Biochemist: The target is bleomycin resistance protein from Pseudomonadota: MNSVDQAKSMARKLRSALAKGDKDISHSEALELVANTLGYSDWNTASAKLEGAVSNAISFGKICPIIRIFDEAKAREFYCGFLGFEVAFEHRHEKQLPLYMGVERAGALLHLTEHHGDASPGSNVFLPTQKIRMFHKELSDKQYSFGRPDLEELPWGLQIQVHDPFGNRIRFCEQVS

The starting design is a 74-residue minibinder: GPKLPAARQNLRTARIILRLIAQFLEANGGDGERFSRQADRLMQDPEFVRRVVNGNITQIAGAVRDFLLDFLAQ

How does it sit on the target?

Structural biologist: All structures and binding outcomes here are computed, not measured. The binder uses helices 1 and 4. On helix 1, Gln9 and Arg12 hydrogen-bond to the backbone of target Gly21 and Ala17, while Thr13 rests on target Leu18. Binder Leu20 lies against target Met10, Lys13 and Leu14, and binder Phe24 against target Gln6, Ala7, Leu38 and Leu50. From helix 4, Ile57, Ala61, Arg65 and Leu68 cover a patch that includes target Leu33, Thr37, Leu38 and Gly39.

Biochemist: Is the Q23N and F24V mutant predicted to strengthen or weaken binding?

Structural biologist: To weaken it greatly. Binder Gln23 only grazes target Lys13, whereas Phe24 makes broad contact. Losing that ring is a plausible cause, but the substitutions come together, and the mutant cannot be placed reliably on the target.

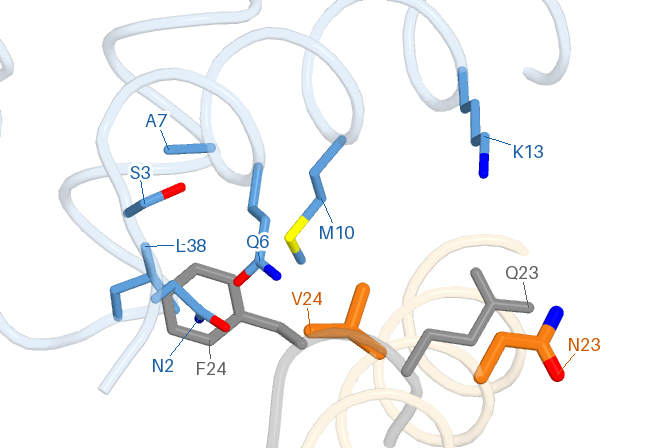
F24V and Q23N, with old side chains in gray, new ones in orange, and target residues including Gln6, Lys13 and Leu38 in blue. Dashes in these pictures mark polar contacts in a single prediction; the text counts only contacts that most of the models share.

Biochemist: Does L68Y leave binding unchanged?

Structural biologist: No, predicted binding rises sharply, making this the current lead. On helix 4, leucine and tyrosine both lean on target Leu38. The broader ring may cover it better, though the contacts alone don't explain so large a gain.

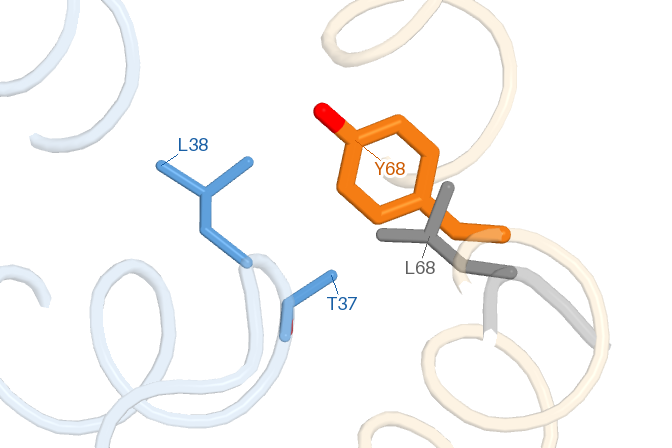
L68Y beside target Thr37 and Leu38.

Biochemist: Would you expect L20V to improve, impair or maintain binding?

Structural biologist: It likely impairs it severely. Leucine reaches from helix 1 to target Met10, Lys13 and Leu14, but valine retains only Met10. It seems too short for this largely nonpolar patch, and a new contact between binder Phe24 and target Met10 doesn't compensate.

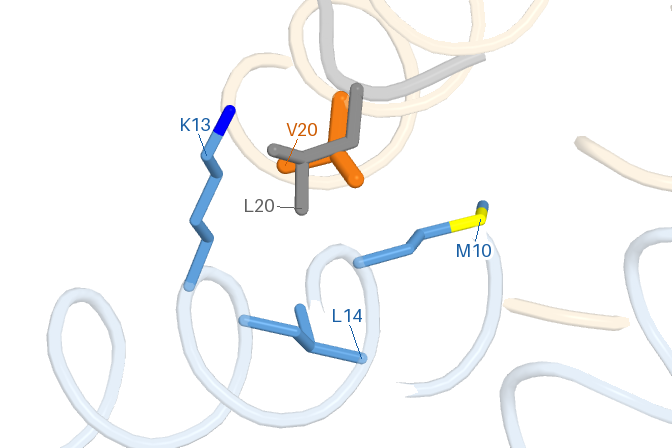
L20V beside target Met10, Lys13 and Leu14.

Biochemist: Is R12N predicted to strengthen or weaken binding?

Structural biologist: Neither; predicted binding stays about the same, so the current lead stands. Asparagine loses arginine's hydrogen bond to the backbone of target Ala17 and finds no lasting partner, suggesting that this bond contributes little.

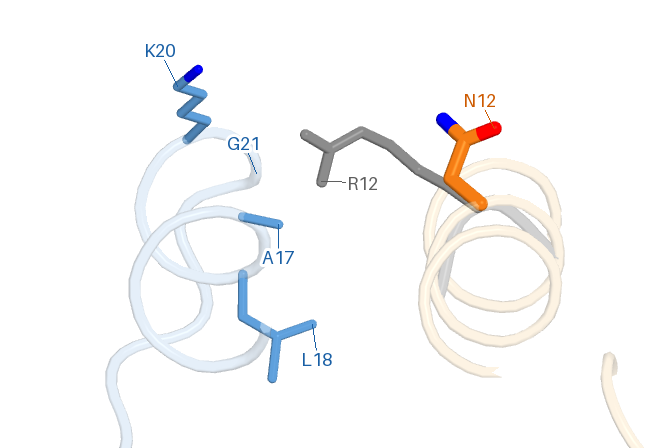
R12N near target Ala17, Leu18, Lys20 and Gly21.

Biochemist: Do F24Y and L69K together leave binding unchanged?

Structural biologist: Yes, roughly, in the prediction. Tyrosine keeps the ring's contacts with target Gln6, Ala7 and Leu38. Lysine gives up leucine's contact with target Gly39, and binder Ile57 parts from target Leu18. Preserving the aromatic ring may be why the pair is tolerated.

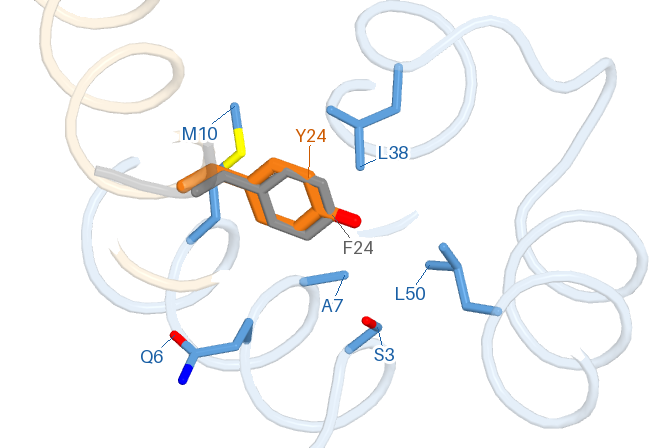
F24Y among target Gln6, Ala7, Leu38 and Leu50.

Biochemist: What is your estimate for T13V?

Structural biologist: It likely maintains binding. Threonine and valine have similar branched shapes, and both meet target Leu18, so the hydroxyl appears dispensable at this helix 1 position.

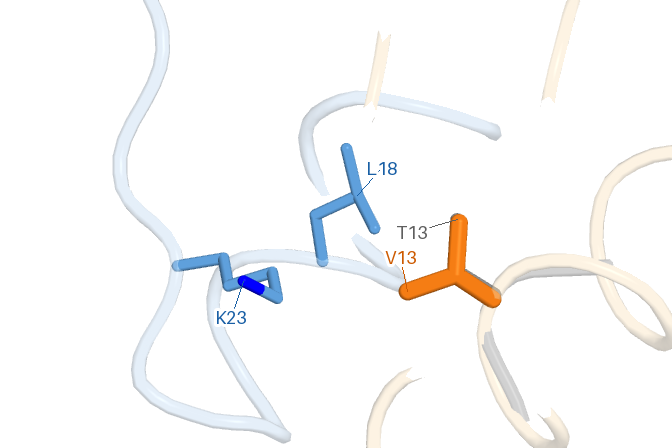
T13V near target Leu18 and Lys23.

Biochemist: Should F24W with N28Q strengthen or weaken binding?

Structural biologist: They are predicted to strengthen it, and both join L68Y in the current lead. In the preceding lead, Phe24 touches target Gln6, Ala7 and Leu38; tryptophan also reaches Ser3 and Leu50. Binder Asn28 hydrogen-bonds to target Ser3 there, while the longer glutamine bonds to Gln6 as well. Binder Ile57 loses target Leu18. Greater reach from helix 1 may help, but neither substitution can be credited alone.

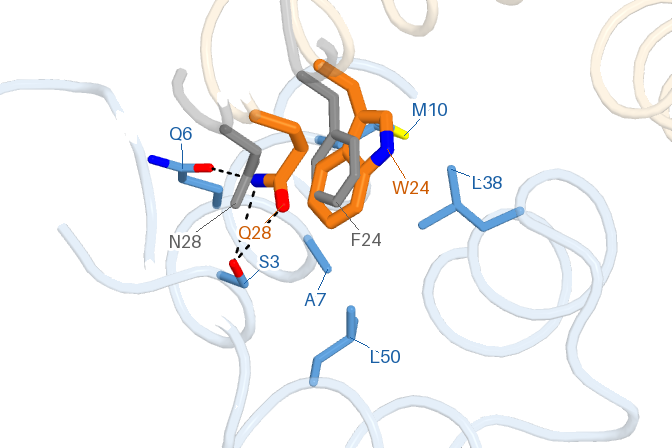
F24W and N28Q among target Ser3, Gln6, Ala7, Leu38 and Leu50.

Biochemist: Does A61S leave binding unchanged?

Structural biologist: Yes, predicted binding is about level. This helix 4 alanine just brushes target Leu33 and Thr37, and serine adds a hydrogen bond to Thr37. Binder Arg65 trades its packing against target Asn36 for bonds to the backbone of Asn36 and Gly39. Such bonds may merely replace those made with water.

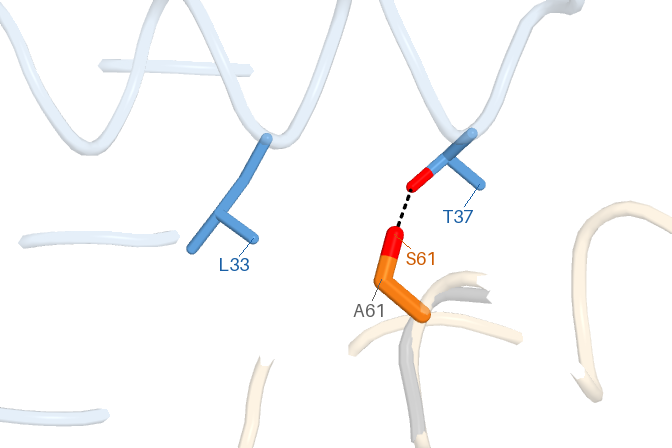
A61S beside target Leu33 and Thr37.

Biochemist: Would T13F improve, impair or maintain binding?

Structural biologist: It likely impairs it. Phenylalanine keeps target Leu18 and adds Leu14, but binder Gln9, Arg12 and Gln23 lose their hydrogen bonds to target Gly21, Ala17 and Lys13, respectively. The bulky ring may nudge helix 1 out of position.

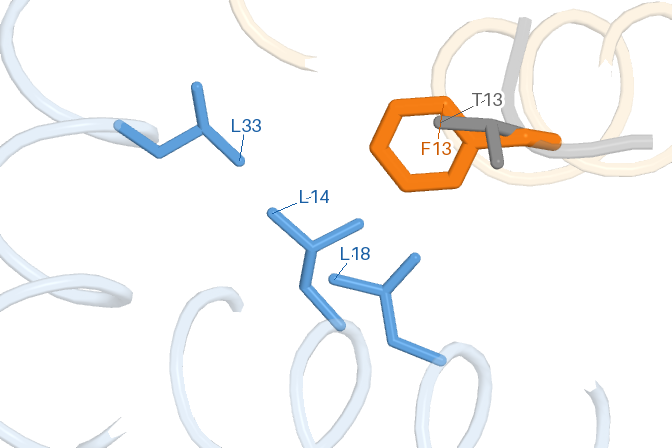
T13F among target Leu14, Leu18 and Leu33.

Biochemist: Is the G29H mutant predicted to bind more strongly or more weakly?

Structural biologist: Neither, to any clear extent. This binder position lies in a loop, where glycine and histidine alike only skim target Asn56, so the added side chain probably has little to engage.

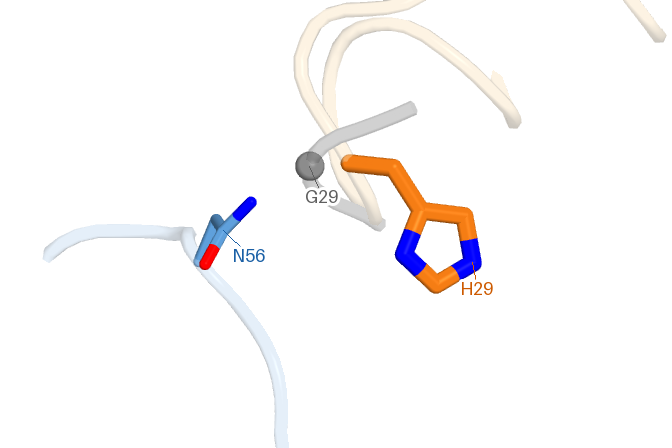
G29H near target Asn56.

Biochemist: Is binding unchanged with R12S and A61Q?

Structural biologist: No, modelled binding goes down. Serine loses arginine's bond to target Ala17. Glutamine, unlike alanine, presses against target Leu33, Asn36 and Thr37, hydrogen-bonding to the latter two, while binder Ile57 loses target Leu33 and binder Arg65 loses target Gly39. Since R12N is tolerated, I suspect crowding at binder position 61, though this pair doesn't isolate it.

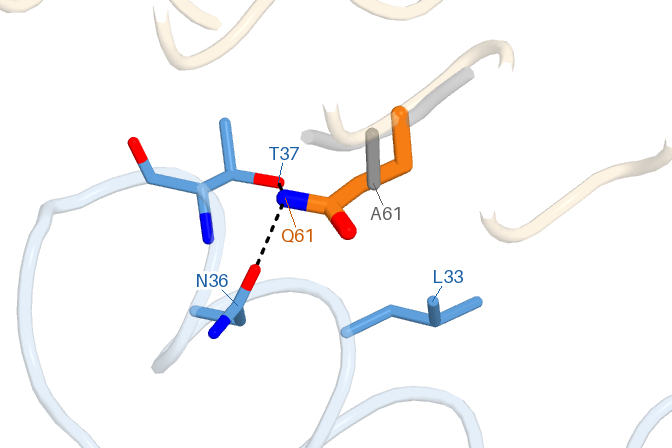
A61Q beside target Leu33, Asn36 and Thr37.

Biochemist: What do you expect from A61E?

Structural biologist: It likely impairs binding severely. Glutamate also extends beyond alanine's light contacts to lie against target Leu33, Asn36 and Thr37, bonding to Thr37's side chain and backbone. Binder Arg65 again loses target Gly39. Fitting a larger, charged group here probably costs more than those bonds return.

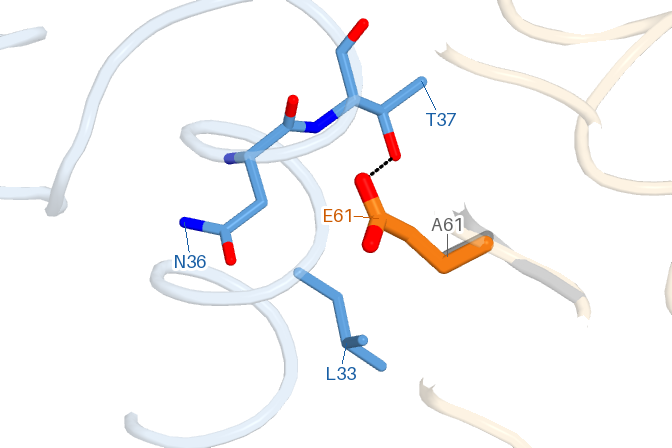
A61E beside target Leu33, Asn36 and Thr37, with the old binder laid onto the new pose.

Biochemist: Are I57F and Y68F together predicted to strengthen or weaken binding?

Structural biologist: To weaken it greatly. On helix 4, Ile57 touches target Lys23 and Leu33, and phenylalanine adds Leu18 and Ile25. Binder Phe68 still meets target Leu38, but binder Gln23 loses its bond to target Lys13. Either the added bulk or the missing hydroxyl could be responsible; the contacts don't settle it.

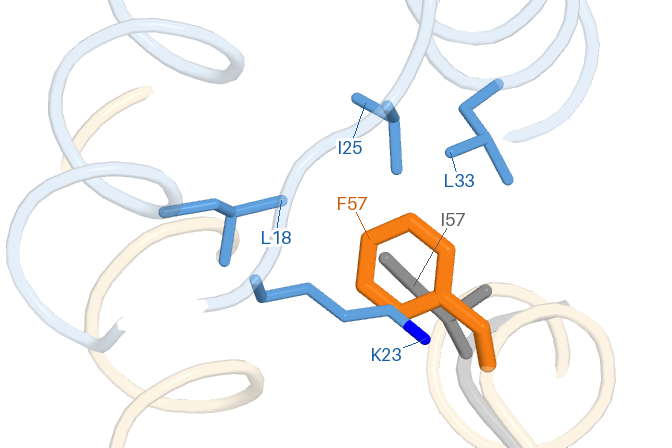
I57F among target Leu18, Lys23, Ile25 and Leu33.

Biochemist: Does R8Y leave binding unchanged?

Structural biologist: Yes, essentially, as computed. Neither side chain holds a lasting contact with the target from this spot on helix 1, which probably explains why exchanging a charge for a ring matters so little.

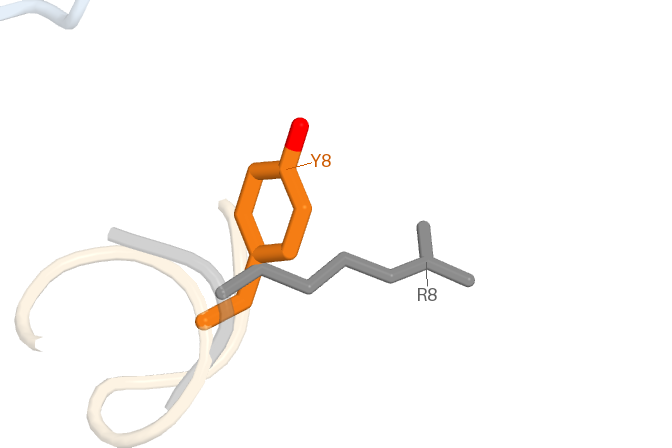
R8Y, with no target residue close enough to be drawn.

Biochemist: Would L20H with L69E improve, impair or maintain binding?

Structural biologist: The pair likely impairs it greatly. Histidine keeps target Met10 and Lys13 but loses Leu14. Binder Leu69 only grazes target Leu38 and Gly39, and glutamate just Gly39. Binder Arg12 and Gln23 lose their hydrogen bonds, although Ala61 settles against target Leu33 and binder Arg65 swaps packing for a backbone bond at target Asn36. A polar ring may suit leucine's patch poorly, but the new charge could also contribute.

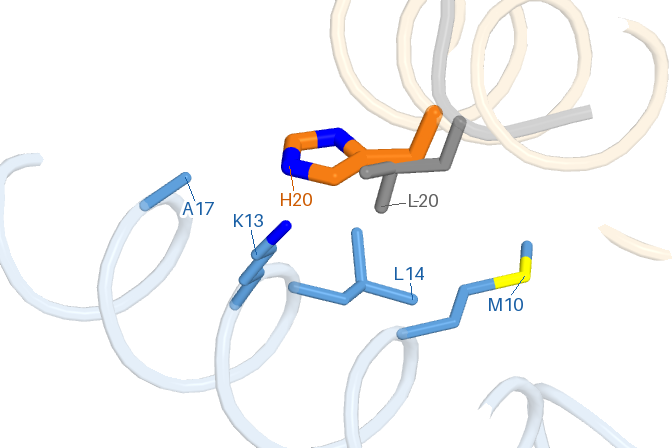
L20H beside target Met10, Lys13, Leu14 and Ala17.

Biochemist: Is I21T predicted to strengthen or weaken binding?

Structural biologist: To strengthen it, so it enters the current lead. Isoleucine on helix 1 rests against target Met10 and Thr37, whereas threonine hardly reaches them, and binder Gln23 loses its bond to target Lys13. These losses don't explain the gain. Perhaps a smaller side chain lets its neighbours settle more comfortably.

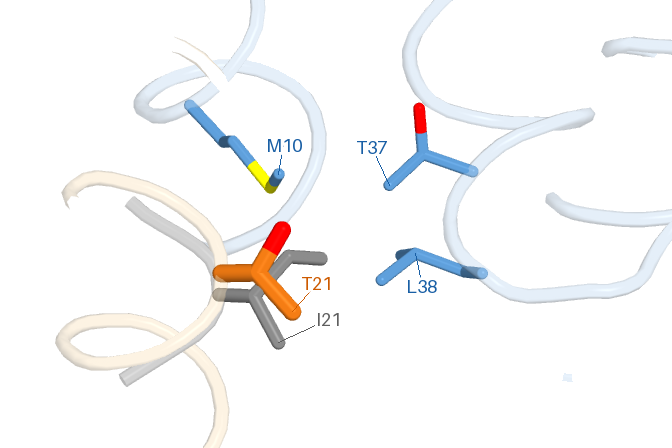
I21T near target Met10, Thr37 and Leu38.

Biochemist: Do L20M and Y68F leave binding unchanged?

Structural biologist: No, predicted binding falls. Methionine retains target Met10, Lys13 and Leu14, and phenylalanine retains target Leu38, so the contacts offer no explanation. Methionine's flexibility or the loss of tyrosine's hydroxyl might matter, but their effects can't be separated.

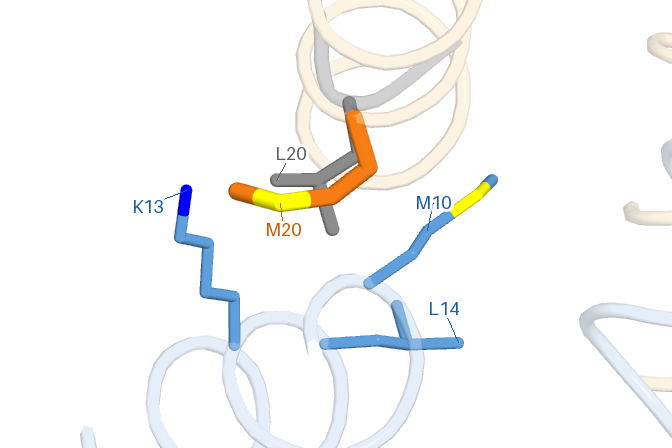
L20M beside target Met10, Lys13 and Leu14.

Biochemist: What is your estimate for L69T?

Structural biologist: It likely maintains binding, and the current lead stays. Leucine touches target Gly39 from helix 4, while threonine has no consistent partner, suggesting that this contact is peripheral.

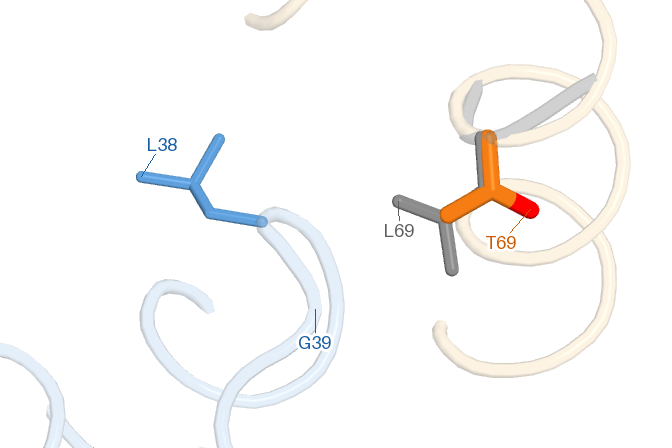
L69T near target Leu38 and Gly39.

Biochemist: Which design comes out best overall?

Structural biologist: The one carrying I21T, F24W, N28Q and L68Y. Its interface is confidently modelled, and its predicted binding is far better than the starting design's. Its sequence is: GPKLPAARQNLRTARIILRLTAQWLEAQGGDGERFSRQADRLMQDPEFVRRVVNGNITQIAGAVRDFYLDFLAQ

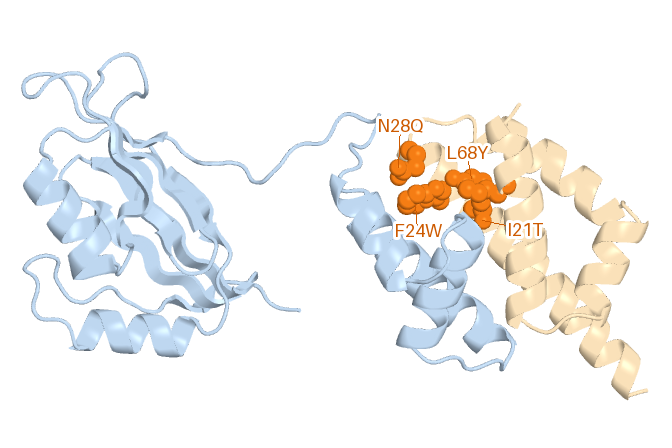
The final complex, with the target in pale blue, the binder in pale orange, and side chains that differ from the start as orange spheres.

Biochemist: So what does this target want from a binder?

Structural biologist: The predictions favor leucine at binder position 20, spanning target Met10, Lys13 and Leu14, and tyrosine at 68 against target Leu38. They favor an aromatic residue at 24, with the best result from tryptophan paired with Gln28, which hydrogen-bonds to target Ser3 and Gln6. Elsewhere on the binder, modest size fares best: threonine at 21, threonine or valine at 13, and alanine or serine at 61. Positions 8, 12, 29 and 69 each tolerate some change.

They argue against valine at 20, a bulky ring at 13 and glutamate at 61. Paired substitutions also cast doubt on histidine or methionine at 20, valine at 24, glutamine at 61, and phenylalanine at 57 or 68. On this target, the predictions favor side chains that fit the available space over those that simply add contacts.